# Nanobody variants against Type III secretion protein Y

The site on Type III secretion protein Y poses a mixed chemical problem. Its helices expose aromatic and aliphatic side chains, while acidic residues and arginines lie close by. A binder has to cover the nonpolar surface and still leave each charged group with a partner or with access to water.

The binder here is a 120-residue nanobody (VHH). All structures and all verdicts on binding come from computation, and none is measured.

Target sequence: MTEPLISPDKRDVLSVLAYLYIKFGYPHNAAELLVALDRLDSGSRWARHARCLALLRAGHCEEAVAEAGRILEHPLDDEGRFLMLQVRVKAYWKLGLRSEARACQRMVATLLTEVAVPGASRGRAV

Starting nanobody: EVQLVESGGGVVQPGGSLRLSCAASGFTFSSGWMSWVRQAPGKGPEWVSSITEASSITMYADSVKGRFTISRDNSKNTLYLQMNSLRPEDTALYYCAREYISGFQIYIKSSQGTLVTVSS

In silico complex, binder last:
């Protein structure tokens, strides 16, 4: 149980800064900022998910796998599960861990067949 | 079980206004960005607006800037979209979504949404 060390307004501002770092191609800066934000306030699901993406894009694939795994250990909506599994697929692939990547790909495929939502789409690339 | 239930849609004349609501349950509403997404007949989903956890920053698609206002009330687990100066091209099924992540923004429709029809 943690009390945040940062006000909600400052968390919002730092979250948008991290988003802009990702969007404009500075994933290392984003990852560092999101680590710091998590230590100041661990309650933001958005920030934890964004950190996984930033870690992956910065080439920190082992960390991305581990962090995405921790998030997947708790109940998630289908969008969150899809995003975290996709982070793991890409990270395992970059690590040369083909068996692990394919296992995650099968989980993604299963999820998509269970989600009866026509028109589902992936988000924009940064 | 995560549930998102939209309401407030309807039929309105061009230039009119509507206020959409999204009631959330089954998760910590205040822990994450929230978004509005719309899907016009025969088209793919289109991001409309997002809001940060504490409402300090709001973001809008260019097509709705100045006309739409996103807000949230974390004490009521409710997300809102105030739509003014409506145009026929705003006709769509509107639904709320958890989380907007740059570069991995996905819009899995997990609810029925609320239909907005702007008659010409």
């Amino acid at each position: 149980m943690t009390e945040p060390l940062i006000s909600p307004d400052k968390r919002d501002v730092l979250s948008v800064l991290a988003y802009l770092y990702i969007k404009f191609g500075y994933p290392h800066n984003a990852a560092e900022l999101l680590v710091a934000l998590d230590r100041l306030d661990s309650g933001s699901r958005w920030a934890r998910h964004a950190r996984c993406l930033a870690l992956l894009r910065a080439g920190h694939c082992e960390e991305a796998v581990a962090e995405a795994g921790r998030i997947l250990e708790h109940p998630l909506d289908d969008e969150g599960r899809f995003l975290m599994l996709q982070v793991r697929v890409k990270a395992y692939w970059k690590l040369g861990l083909r068996s692990e990547a394919r296992a995650c790909q099968r989980m993604v495929a299963t999820l998509l067949t269970e989600v009866a939502v026509p028109g589902a789409s992936r988000g924009r690339a940064v | 079980e995560v549930q998102l239930v939209e309401s407030g849609g309807g039929v309105v004349q061009p230039g009119g206004s509507l206020r959409l609501s999204c009631a959330a349950s089954g998760f910590t509403f205040s822990s994450g960005w929230m978004s509005w997404v719309r899907q016009a007949p025969g088209k793919g989903p289109e991001w409309v607006s997002s809001i940060t956890e504490a409402s300090s920053i709001t973001m809008y698609a260019d097509s709705v800037k100045g006309r739409f206002t996103i807000s949230r009330d974390n004490s009521k687990n409710t997300l809102y979209l105030q739509m003014n100066s409506l145009r026929p091209e705003d006709t769509a099924l509107y639904y709320c979504a958890r989380e907007y992540i740059s570069g991995f923004q996905i819009y899995i429709k997990s609810s029925q949404g609320t239909l907005v029809t702007v008659s010409s």

Numbering runs sequentially along each chain, with no antibody scheme. Each step makes one or more substitutions in the parent, the best design so far, and is compared with it.

## The loops around the helical face

Step 1 combines I57S in the binder's CDR2 with R98N at the base of CDR3. In the parent, I57 rests on target V13 and V16, while R98 forms a salt bridge with target D77 and lies near the like charge of target R45.

The variant ranks far worse, and the model cannot place it with confidence. Losing a hydrophobic contact and losing an ion pair are both plausible costs, but this step does not separate them.

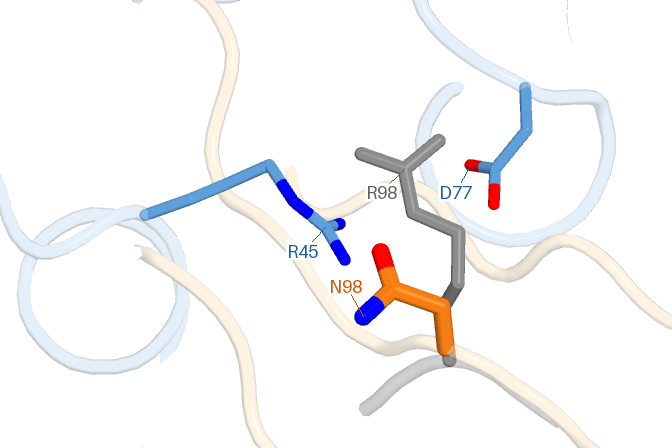
R98N laid onto the parent's pose near target R45 and D77, with the old side chain gray, the new one orange and target residues blue. Throughout, dashed lines are the polar contacts of just the one model drawn; the text follows the consensus of the predictions, so the two can differ.

Step 2 makes G32Y in CDR1, where the glycine only grazes target W46.

By the model, this variant is more likely to bind, and it becomes the parent. The tyrosine itself just brushes target R45 and W46, but the pose shifts. Binder Y100 gains a hydrogen bond to target H49 and packing against H49 and E79. Meanwhile binder E99 loses its links to target R45 and H49, and binder W33 leaves target W46. The benefit may therefore be indirect, arising from how the loops sit.

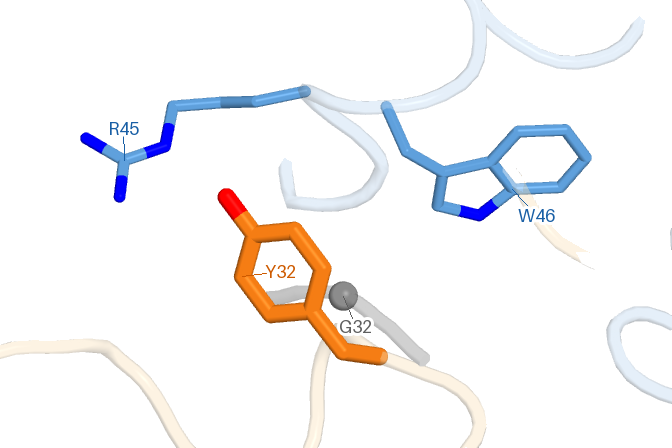
G32Y beside target R45 and W46.

Step 3 introduces Y100F and S102F in CDR3. Y100 hydrogen-bonds to target H49 and lies against H49, E79, G80 and L83, while S102 contacts target W46.

The pair ranks worse and is set aside. In a shifted pose, F100 keeps most of the packing but has no hydroxyl to offer target H49, and F102 meets target L53. Binder F104 also loses target I22. The missing hydrogen bond is a reasonable suspect, though neither substitution is tested alone.

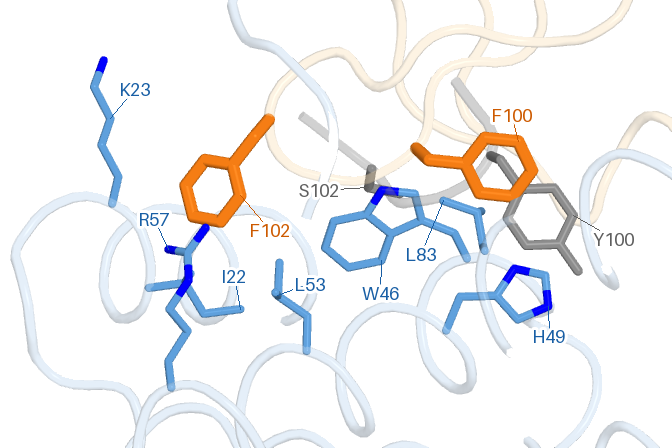
Y100F and S102F among target residues including W46, H49, L53 and L83.

Step 4 tests T52S in CDR2. The threonine both hydrogen-bonds to target D12 and packs against it.

The ranking falls sharply, and no reliable pose emerges. Serine retains the hydroxyl, so the threonine's methyl group probably matters, perhaps by filling space or by holding that hydroxyl toward the carboxylate. T52 stays.

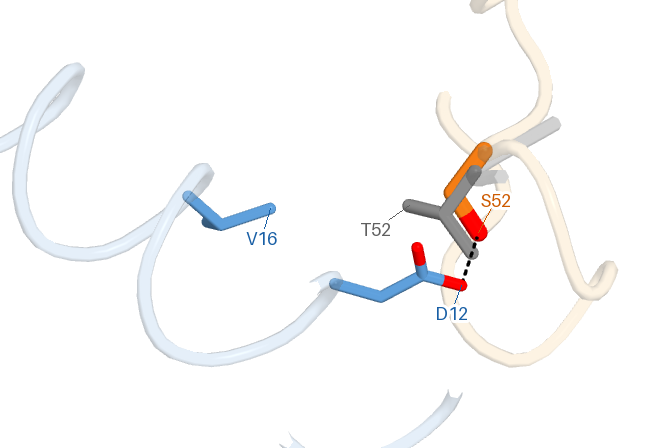
T52S with target D12 and V16.

## CDR1 and CDR3 contacts

Step 5 pairs Y32S with I106F. Both parent residues make only glancing contacts, Y32 with target R45 and W46, and I106, in CDR3, with target E79, F82, L83 and R124.

The model finds this design far less likely to bind. The pose moves, S32 hardly reaches target R45, and F106 settles on the target's C-terminal R124, A125 and V126. Removing the tyrosine may undo its earlier benefit, and a possibly flexible chain end may be a poor support for phenylalanine.

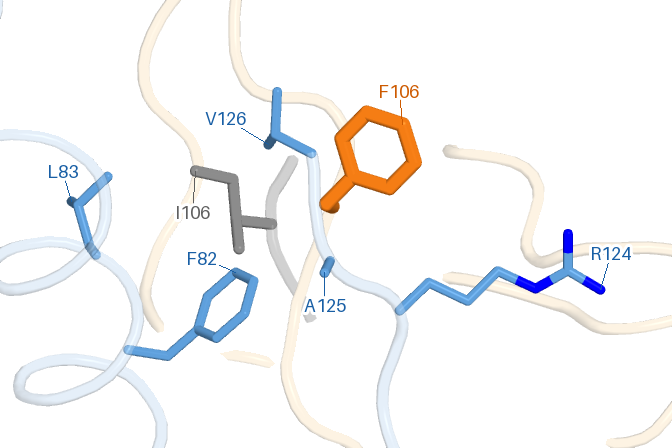
I106F with target F82, L83, R124, A125 and V126.

Step 6 makes S102F and Q105P in CDR3. S102 sits against target W46, and Q105 skims target R124.

The ranking is essentially unchanged, so the parent is kept. F102 spreads over target S15, A18, Y19 and W46, while P105 has no lasting contact. The binder gains backbone hydrogen bonds to target R45, but its W33 loses target Y19, so gains and losses may cancel. Because S102F is tolerated here, Y100F looks the likelier cause of the decline in step 3.

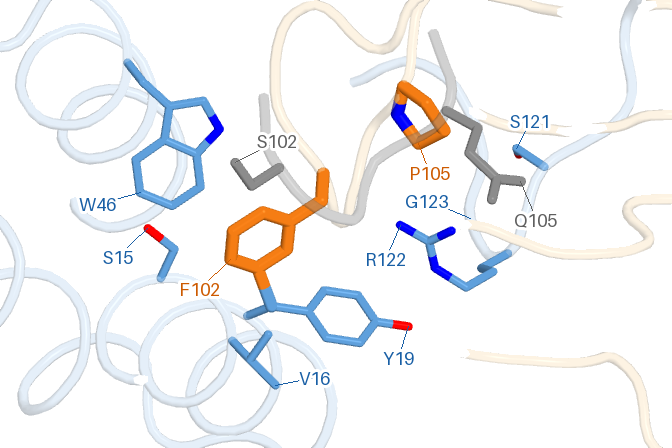
S102F and Q105P near target S15, V16, Y19, W46 and S121 to G123.

Step 7 is R98Y, replacing the CDR3 arginine that now forms salt bridges with target D77 and E79.

This substitution ranks worse. The pose shifts, and the tyrosine finds no steady partner. Together with step 1, the result suggests that this acidic patch favors a positive side chain over a neutral polar one.

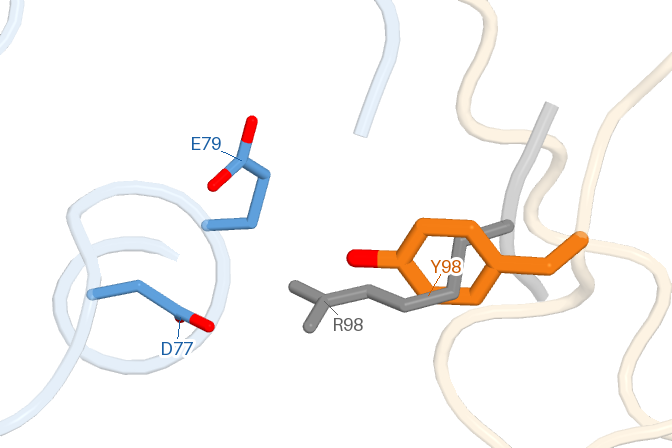
R98Y opposite target D77 and E79.

Step 8 places S30Y in CDR1, where the serine has a backbone hydrogen bond with target R11.

The variant ranks level with the parent and is not carried forward. Y30 makes the same backbone bond and adds nothing else, which fits a contact that depends little on the side chain.

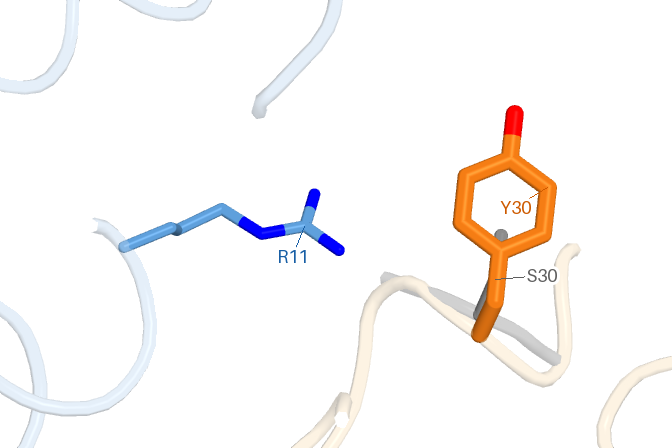
S30Y next to target R11.

Step 9 joins W33F in CDR1 with Q105A in CDR3. The tryptophan covers target S15, V16 and Y19, whereas the glutamine lightly touches target R124.

A far worse ranking follows. F33 holds target S15 and V16 but no longer reaches Y19, and A105 makes no persistent contact. The smaller ring may be unable to span this helical surface, although the paired change leaves the cause open.

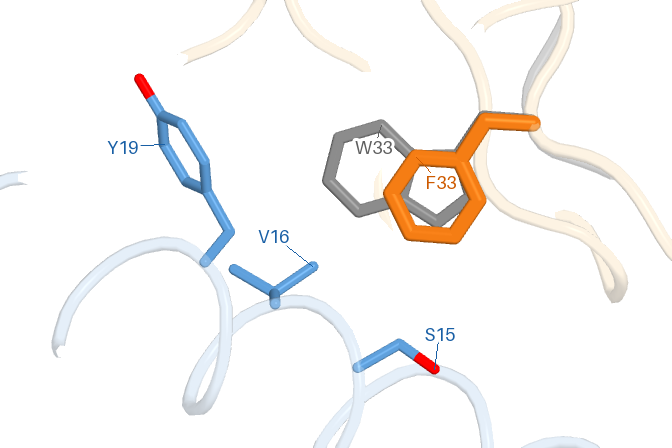
W33F against target S15, V16 and Y19.

## The CDR2 turn and its neighbouring loops

Step 10 combines A54Q in CDR2 with Y107W in CDR3. A54 lies against target P8 and makes a backbone hydrogen bond to target D12. Y107 has only a faint contact with target R122.

This combination is much less likely to bind, by the model. Q54 keeps the alanine's contacts and also presses on target D12, W107 meets target G123, and binder S56 loses its hydrogen bond to target D9. The longer glutamine may disturb the turn, but the tryptophan could contribute too.

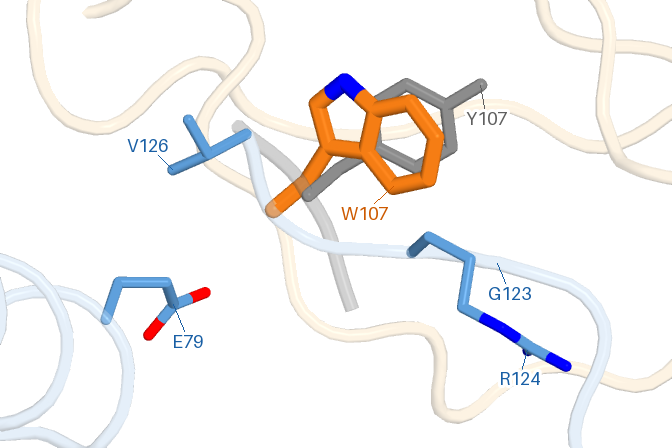
Y107W with target E79, G123, R124 and V126.

Step 11 makes S102P and Q105A in CDR3. As before, S102 contacts target W46 and Q105 brushes target R124.

The design ranks better and takes over as parent. P102 stays on target W46, A105 just reaches target L83, and binder Y100 trades packing on target L83 for D77. These small changes do not clearly explain the gain. Proline may stiffen the loop in a useful shape, but the credit belongs to the pair. The tolerance of Q105A here points toward W33F as the main problem in step 9.

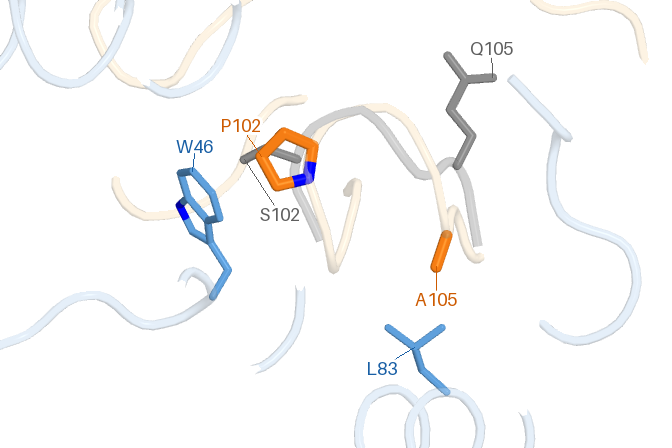
Q105A and S102P near target W46 and L83, with the old binder laid onto the new pose.

Step 12 introduces S55V in CDR2 and I106V in CDR3. S55 has a backbone hydrogen bond to target D12, and I106 now leans on target R124.

The result ranks below the parent. V55 preserves the backbone bond, while in a shifted pose V106 meets target E79 and binder Y100 regains target L83. The contacts offer no clear cause, though a β-branched valine may fit poorly in a tight turn.

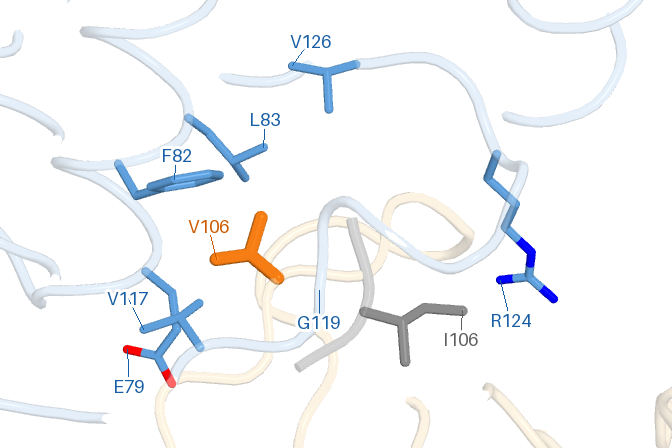
I106V among target residues including E79, F82, L83 and R124.

Step 13 tests A54K alone, at the CDR2 alanine that rests on target P8 and bonds through its backbone to target D12.

The predicted likelihood of binding drops steeply. Despite the acidic residues nearby, the lysine forms no salt bridge and scarcely touches target P8 and D12. As the pose moves, binder E53 loses hydrogen bonds to target D12 and W46, and binder W33 loses target Y19. In keeping with step 10, a small side chain seems to matter more here than a complementary charge.

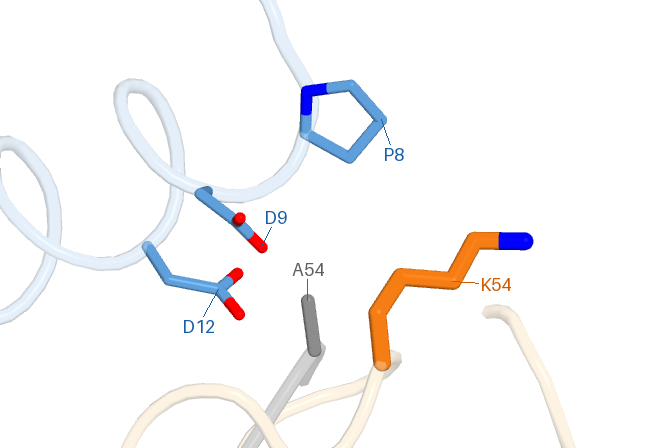
A54K beside target P8, D9 and D12.

Step 14 pairs Y32E in CDR1 with P102L in CDR3. In this parent, Y32 lies against target R45 and P102 against target W46.

The variant ranks worse, even though E32 forms a salt bridge with target R45. In the altered pose, L102 takes up target Y19 while binder W33 moves from Y19 to target W46. Binder R98 loses its bridge to target E79 and comes near the positive target R45. The new ion pair apparently cannot pay for this rearrangement, which either substitution might cause.

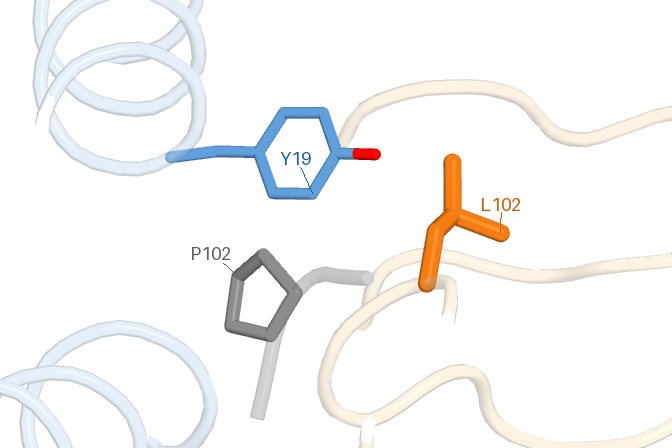
P102L near target Y19, with the old binder laid onto the new pose.

Step 15 makes E53G and S55G in CDR2. Both parent residues form backbone hydrogen bonds to target D12. E53 also has a salt bridge with target R11 and a hydrogen bond to target W46, and its negative charge sits close to that of D12.

By the model, the variant is more likely to bind, and it becomes the parent. Both glycines keep the backbone bonds. In CDR1, T28 gains packing and a hydrogen bond at the backbone of target G43, and S31 bonds to target D41, while binder Y100 leaves target D77. Relief of charge repulsion and an easier turn geometry may outweigh the lost glutamate contacts, though the two substitutions are not separated.

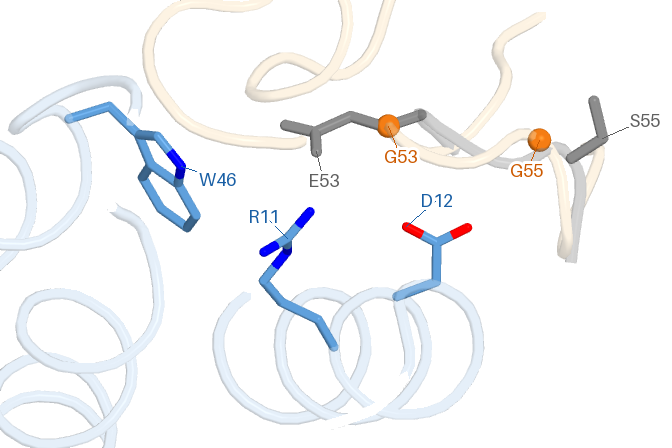
E53G and S55G with target R11, D12 and W46.

## The whole interface

The best design of the series carries G32Y, E53G, S55G, S102P and Q105A. It ranks far better than the start, and its interface is predicted with confidence.

Its sequence: EVQLVESGGGVVQPGGSLRLSCAASGFTFSSYWMSWVRQAPGKGPEWVSSITGAGSITMYADSVKGRFTISRDNSKNTLYLQMNSLRPEDTALYYCAREYIPGFAIYIKSSQGTLVTVSS

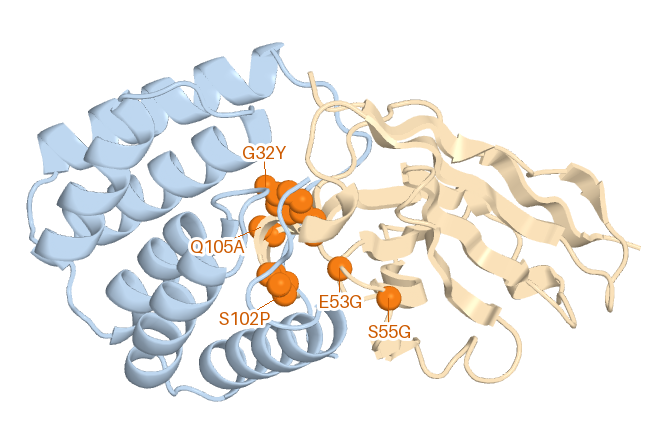
The final complex, with the target pale blue, the binder pale orange and side chains that differ from the start as orange spheres.

The predictions favor a compact CDR2 turn that surrounds target D12 with hydrogen bonds from the backbone and from binder T52 and S56. That means threonine at 52, a small alanine at 54 against target P8, and glycines, tested together, at 53 and 55.

On the nonpolar surface, the favored design sets binder W33 across target S15, V16 and Y19, and binder I57 on target V13 and V16. Binder Y32 and P102 meet target W46, with the hydrophobic I101 and F104 of CDR3 extending the cover. Toward the acidic patch, the predictions prefer arginine at binder position 98 for target D77 and E79, and probably tyrosine at 100, whose hydroxyl reaches target H49.

The changes to avoid, by the model, are bulk at binder position 54, trimming the side chain at 52 or probably at 33, and removing the charge at 98. An added aromatic contact or salt bridge offers no predicted gain in the variants where it comes with a disturbance of these anchors.